A nanobody against a bacterial polymerase nucleotidyl transferase domain

A tryptophan on a surface loop is the landmark of this site on a bacterial polymerase nucleotidyl transferase domain-containing protein. Next to it lies a hydrophobic stretch of helix, and the site extends across strands bearing several aspartates to a tyrosine on another helix. The binder is a 118-residue nanobody (VHH). All structures and outcomes here are computer predictions, not measurements.

Target sequence: MAVKTLHTKDEILKLLEENREQIKEFGVSKLGLFGSYAKNEQTEESDMDFLVLFDEGQKNYDNLFHTAEYLESLFGCEVDVLTDKSISSWLKPYIDEHIVYVEFND

Starting nanobody: QVQLQESGGGLVQAGGSLRLSCAASGTSLSIHIVGWYRQAPGKERELVAGILSRSTTVYADSVKSRFTISRDNAKNTVYLQMNSLKPEDTAVYYCAAYAIGPDYDEYWGQGTQVTVSS

The predicted pose of the binder on its target:
């Protein structure tokens, strides 16, 4: 995709919900949007930041990579994905301040 | 084996500046969450600044606008530029790195002392 789209927080959450079936195919149980996009402070240079939680047994490199690749395609911008184990208890309060979750449990 | 080495600490007068460095060996910091933490005597360790992704940084309110975290991937080093230092910034400063992926690992440096005199 050659076009960079500067999504708002609400547009991102809506697109995640509309595409939940594909996201679930990677074993994803929940996505948390954080960073500049969660604060509506994003610029054209901003990466879109997600915290990814997987169903039991689904956290592996393939699923992590394909989730990031899919989200980059969906939003047309660079996406960084982190796992819950990547975030120490010291960092979590600062991420939690503005993070917004979309859960894919049915 | 992974090692983190902090440097750049020392004694400085209030209002002064220091630049801390955290150099890594045995891994690439470009694929890590990297944070600077500090611990003053009798206090709990607290986050100072972090690089959470390629474009996302966070800062403790007490250091916002005075400190800047940055990363130089070519040197495999993360920096903390500390300006307008205050005596309350006196602490041991630690660098920590957290690998991203299913094989999560957490690494800490040994710390570097920063002392700000009035």
């Amino acid at each position: 995709m050659a076009v960079k789209t500067l999504h708002t927080k609400d547009e991102i959450l809506k697109l995640l919900e509309e595409n939940r079936e594909q996201i679930k195919e990677f074993g994803v149980s929940k996505l948390g949007l954080f960073g500049s996009y969660a604060k509506n402070e994003q610029t054209e240079e901003s990466d879109m930041d997600f915290l990814v939680l997987f169903d039991e047994g689904q956290k592996n490199y393939d699923n992590l990579f394909h989730t990031a690749e899919y989200l980059e395609s969906l939003f047309g911008c660079e996406v960084d994905v982190l796992t819950d184990k990547s975030i120490s208890s010291w960092l979590k309060p600062y991420i939690d301040e503005h993070i917004v979750y979309v859960e894919f449990n049915d | 084996q992974v090692q983190l080495q902090e440097s750049g600490g020392g004694l400085v007068q209030a209002g002064g500046s220091l630049r801390l460095s955290c150099a890594a060996s045995g891994t690439s910091l470009s694929i890590h969450i990297v944070g600077w933490y500090r611990q003053a005597p009798g206090k709990e360790r607290e986050l100072v600044a972090g690089i959470l992704s390629r474009s996302t940084t966070v800062y403790a309110d007490s250091v916002k606008s005075r400190f800047t975290i940055s990363r130089d991937n070519a040197k495999n080093t993360v920096y903390l530029q500390m300006n307008s230092l205050k005596p309350e910034d006196t602490a041991v400063y630690y660098c920590a790195a957290y690998a991203i992926g299913p094989d999560y690992d957490e690494y800490w440096g040994q710390g570097t002392q920063v002392t700000v005199s009035s």

Residues are numbered sequentially along each chain, not by an antibody scheme. In the starting model, the binder's framework residues Y37, R45 and W108 gather around the target's W90, while CDR2 runs from the target's L91, Y94 and I95 to its acidic D47, D49 and D80. CDR1 and CDR3 cover the target's L82 and S86, and CDR3 reaches its Y61. Each trial makes one or more swaps in the running best and is compared with it.

Trial 1 is R54->S in CDR2, and the modelled interaction gets weaker. The arginine forms salt bridges with the target's D47, E72, E78 and D80 and hydrogen-bonds to the backbone of V79. Serine has neither the charge nor the reach for this acidic patch, which probably explains why the variant cannot be placed reliably on the target. The starting design stays.

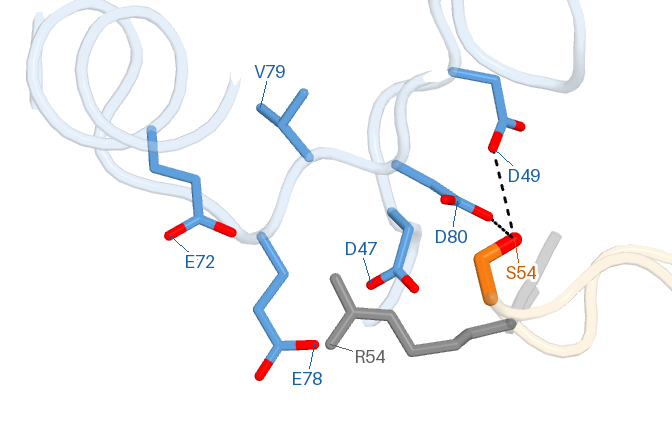
R54->S near the target's D47, E72, E78 and D80, with the old side chain in gray, the new one in orange and target residues in blue. Dashes in these pictures mark polar contacts in a single prediction; only those that persist from model to model count as bonds in the text.

Trial 2 makes the neighbouring swap S55->Y, which is expected to reduce affinity. The serine rests against the target's D47 and hydrogen-bonds to its backbone. No dependable binding arrangement emerges with tyrosine, perhaps because a large ring cannot fit so close to the target's main chain. The swap is dropped.

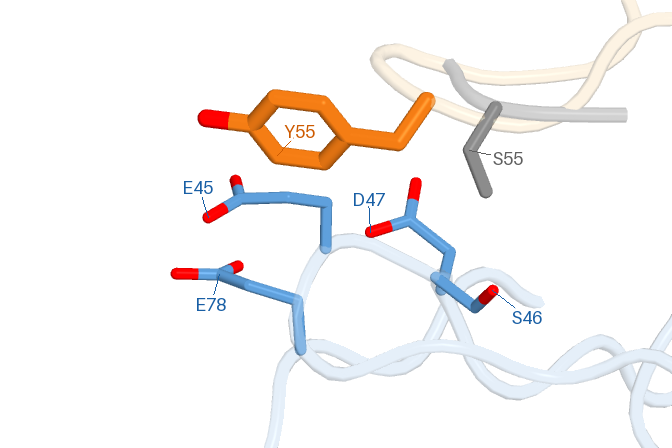
S55->Y with the target's E45, S46, D47 and E78.

In trial 3, G50->S at the start of CDR2, the modelled interaction gets stronger. Glycine makes no lasting contact, whereas serine touches the target's L91 and plausibly fills a small gap. Elsewhere, the binder's R45 gains a backbone hydrogen bond to W90 and its S55 meets S46, while R54 loses its backbone bond to D80 and Y98 leaves L91. The variant becomes the running best.

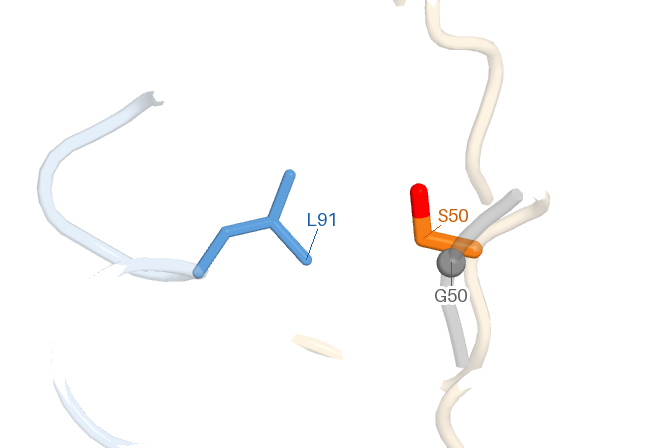
G50->S beside the target's L91.

Trial 4 tries I100->T in CDR3 and leaves predicted affinity about the same. Both side chains lie against the target's L82. Threonine is smaller and more polar but branches like isoleucine, which seems to be enough for this contact. The running best keeps I100.

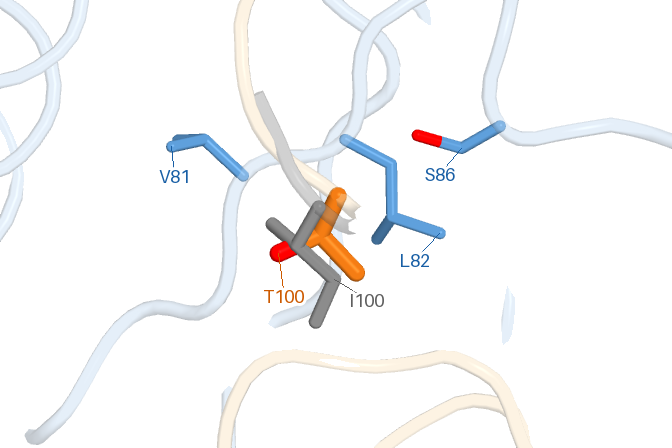
I100->T with the target's V81, L82 and S86.

With P102->E in CDR3, trial 5, the modelled interaction gets much weaker. Proline sits against the target's K59, N60 and Y61, where a loop enters a helix. Glutamate might seem a partner for that lysine, but the model finds no convincing complex. Losing the ring that constrains the binder's backbone may be the cause, and the proline is retained.

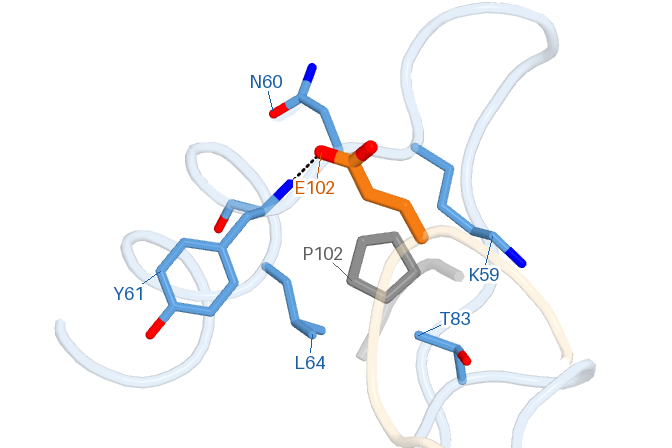
P102->E with the target's K59, N60, Y61, L64 and T83.

Trial 6 combines S55->T + D103->Y, in CDR2 and CDR3, and is expected to enhance affinity greatly. Threonine keeps serine's contact with the target's S46 and its bond to the D47 backbone, and adds close contact and further hydrogen bonding with D47. At binder position 103, aspartate only grazes the target's Y61, while tyrosine settles against it, as aromatic rings often do. The binder's G101 also gains a backbone hydrogen bond to S86. Neither swap is tested alone, so the credit belongs to the pair, and both enter the running best.

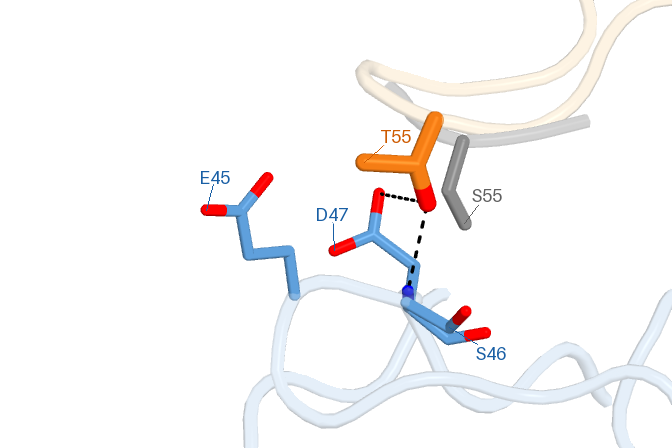
S55->T with the target's E45, S46 and D47.

Trial 7 is S53->T in CDR2. The modelled interaction gets far weaker. In the running best, this serine hydrogen-bonds to the target's D47 and touches D47 and D80. Threonine bonds to D49 instead and lies against F34, D49 and D80. Its neighbours suffer too: L52 loses the target's F34, R54 its backbone bond to D47, and T55 its contact with S46. One extra methyl group appears enough to nudge the loop out of place, so serine stays.

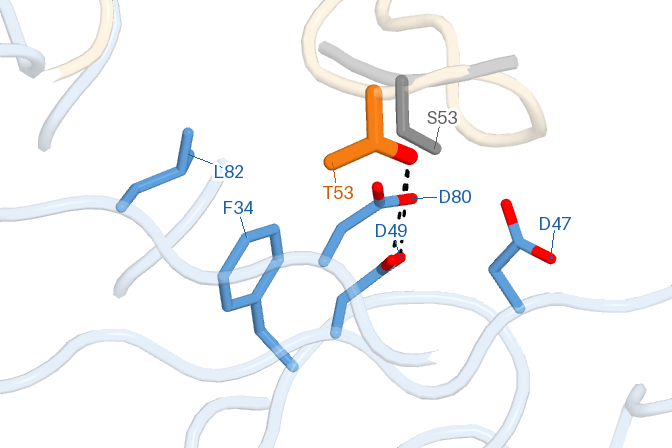
S53->T among the target's F34, D47, D49, D80 and L82.

R54->P, in trial 8, is expected to reduce affinity sharply. The arginine now makes salt bridges with the target's D47 and E78, bonds to the backbone of E45, and uses its own backbone to bond to D47. Proline lacks both the charge and a backbone NH, either of which could account for the variant having no trustworthy placement. It is discarded.

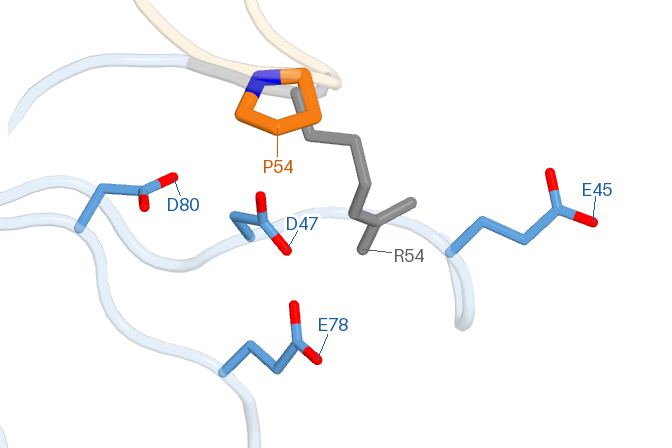
R54->P with the target's E45, D47, E78 and D80.

Trial 9 pairs I33->L + G101->P, in CDR1 and CDR3, and the modelled interaction gets much weaker. The binder's I33 lies against the target's L82 and S86, and the backbone of G101 hydrogen-bonds to T83 and S86. The variant's position on the target is uncertain. Leucine changes the branching of the side chain and proline restricts the backbone, but their effects cannot be separated here. Neither is kept.

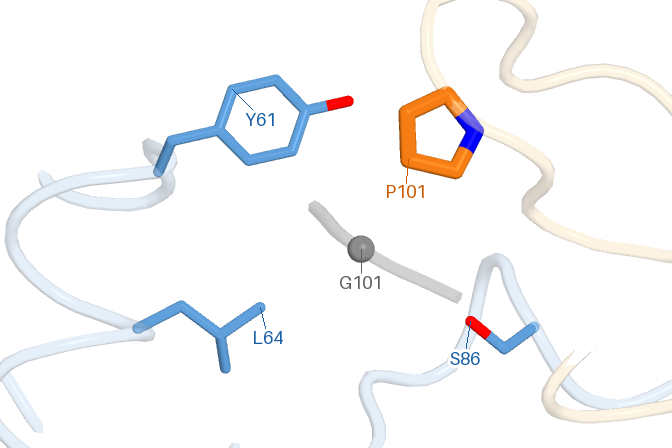
G101->P near the target's Y61, L64 and S86, with the variant laid onto the earlier design's pose.

Trial 10 changes that glycine alone, G101->T, and a large reduction in affinity is expected. Glycine's backbone bonds to the target's T83 and S86 give way to the faintest contact with those residues. A side chain here probably holds the loop too far away, or disfavors the bend that glycine allows. The glycine remains.

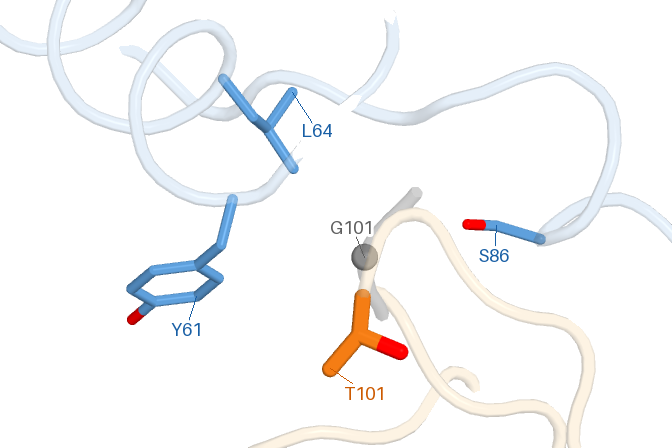
G101->T with the target's Y61, L64 and S86.

For trial 11 the swap is G101->Y, and the modelled interaction gets far weaker. No reliable complex is predicted, so there is no sign of the ring making up for glycine's bonds to the target's T83 and S86. As with threonine, the likely problem is having a side chain where the backbone needs to approach closely. The running best is unchanged.

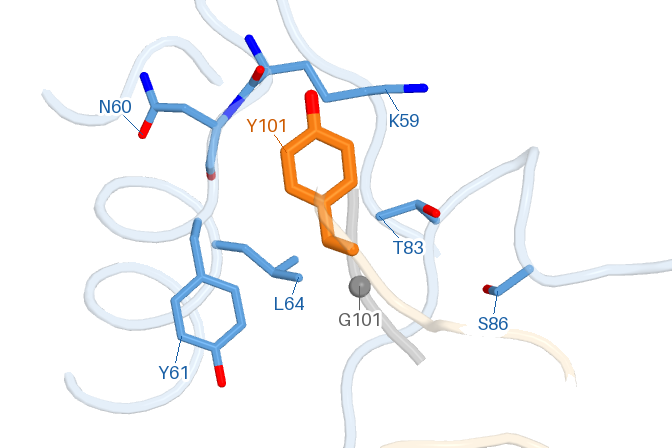
G101->Y with the target's K59, N60, Y61, L64, T83 and S86.

Trial 12, P102->L, is expected to reduce affinity substantially. Leucine keeps proline's contacts with the target's K59, N60 and Y61, reaches L64 and adds a backbone hydrogen bond to K59. Farther away, however, the binder's Y37 loses its hydrogen bond to S88, L52 loses F34 and V58 loses L91. The local gains seem to come at the cost of how the whole nanobody sits, and the swap is set aside.

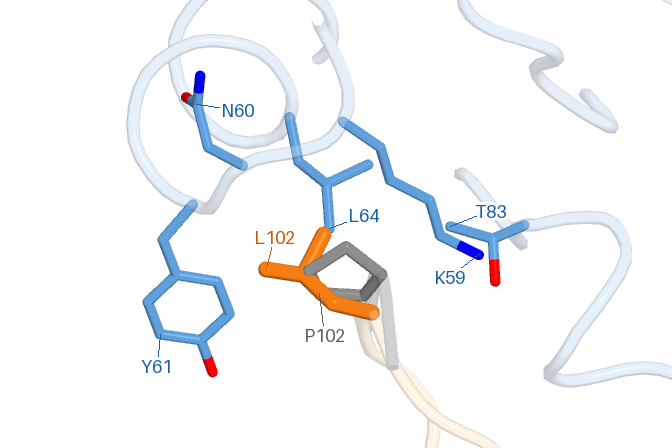
P102->L with the target's K59, N60, Y61, L64 and T83.

Under R54->L, trial 13, the modelled interaction gets a great deal weaker. Leucine offers hydrophobic bulk but cannot replace the salt bridges to the target's D47 and E78, and the model fails to settle on a placement. Serine, proline and leucine all lack the positive charge, which points to that as the shared problem. Arginine stays.

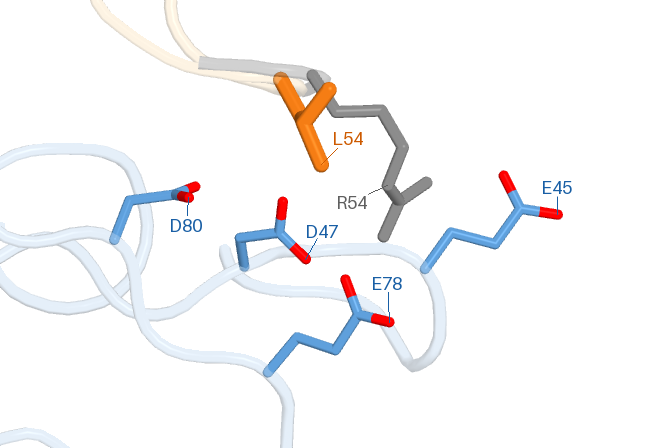
R54->L with the target's E45, D47, E78 and D80.

Trial 14 is P102->V, for which the expected reduction in affinity is large. Valine is close to proline in size and touches the same target residues, K59, N60 and Y61. Yet the binder's R54 loses its backbone bond to D47, V58 loses L91 and Y98 loses S86. Together with glutamate and leucine, this suggests that proline matters for the shape it gives CDR3, beyond what it touches. Valine is not adopted.

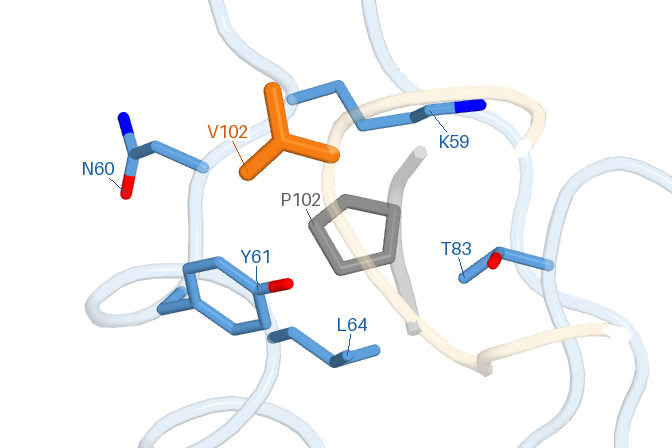
P102->V with the target's K59, N60, Y61, L64 and T83.

Trial 15 brings in Y104->K in CDR3, which is expected to enhance affinity. Lysine lies against the target's K85 just as tyrosine does, and the only new contact is between the binder's Y37 and the target's S88. These contacts do not explain the result well, especially as the swap puts like charges near each other. The variant becomes the running best.

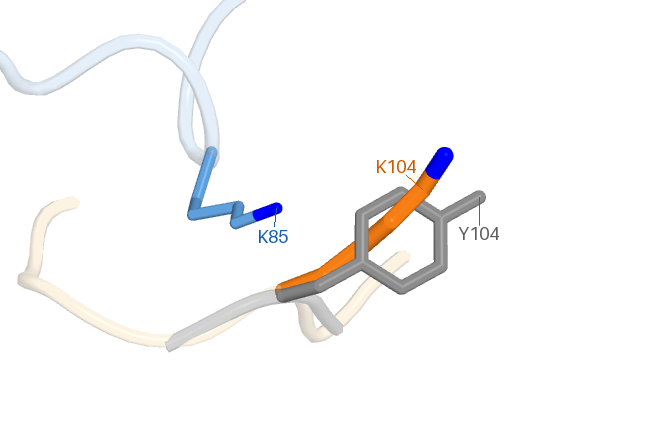
Y104->K beside the target's K85.

In trial 16, S50->W in CDR2, the modelled interaction gets much weaker. Tryptophan keeps serine's contact with the target's L91 and extends to I95. But the binder's L52 shifts from L91 toward D80 and L82, L47 loses W90, and Y37 loses its close contact with S88. The gap that suits serine is apparently too small for an indole, which displaces its neighbours. S50 is kept.

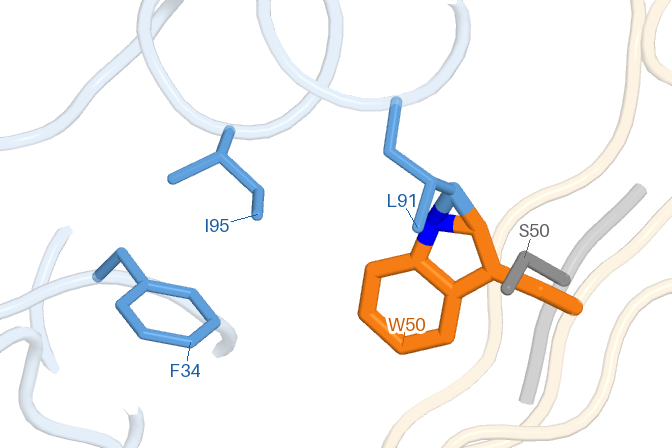
S50->W with the target's F34, L91 and I95.

The best design overall is the one from trial 15, carrying G50->S + S55->T + D103->Y + Y104->K. Its modelled interaction is far stronger than that of the starting nanobody, and its interface is predicted with confidence.

Final nanobody: QVQLQESGGGLVQAGGSLRLSCAASGTSLSIHIVGWYRQAPGKERELVASILSRTTTVYADSVKSRFTISRDNAKNTVYLQMNSLKPEDTAVYYCAAYAIGPYKDEYWGQGTQVTVSS

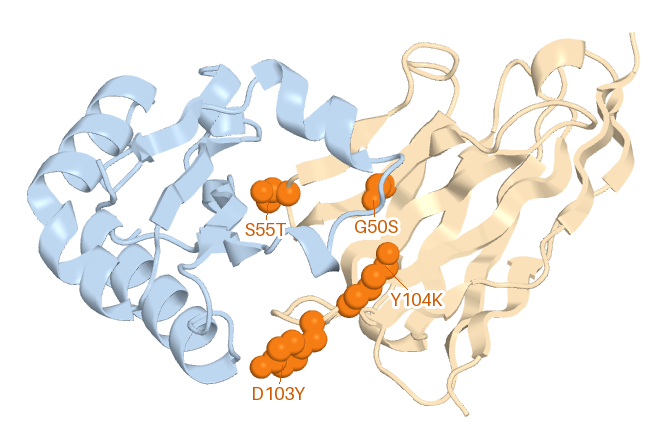
The whole final complex, with the target in pale blue, the binder in pale orange and the side chains that differ from the start as orange spheres.

Against the target's acidic patch around D47 and D49, the predictions favor a positively charged arginine at binder position 54, flanked by small hydroxyl side chains: serine at 53, where even threonine is unfavorable, and threonine or serine at 55. Against the target's L91, they favor serine at 50 over both glycine and tryptophan. The binder's Y37, R45, L47, L52, V58 and W108 cover the hydrophobic surface from W90 to I95, though none is varied here.

In CDR3, the predictions favor glycine at 101, whose backbone bonds to the target's T83 and S86, and proline at 102 against K59, N60 and Y61. Tyrosine at 103 offers an aromatic partner for Y61, with the caveat that it is tested only alongside T55. Lysine is preferred to tyrosine at 104, and 100 accepts isoleucine or threonine. The changes to avoid are removing the charge at 54, replacing G101 or P102, and putting large rings at 50 or 55. In these models, a larger side chain that reaches more of the target can still lose by unseating the residues around it.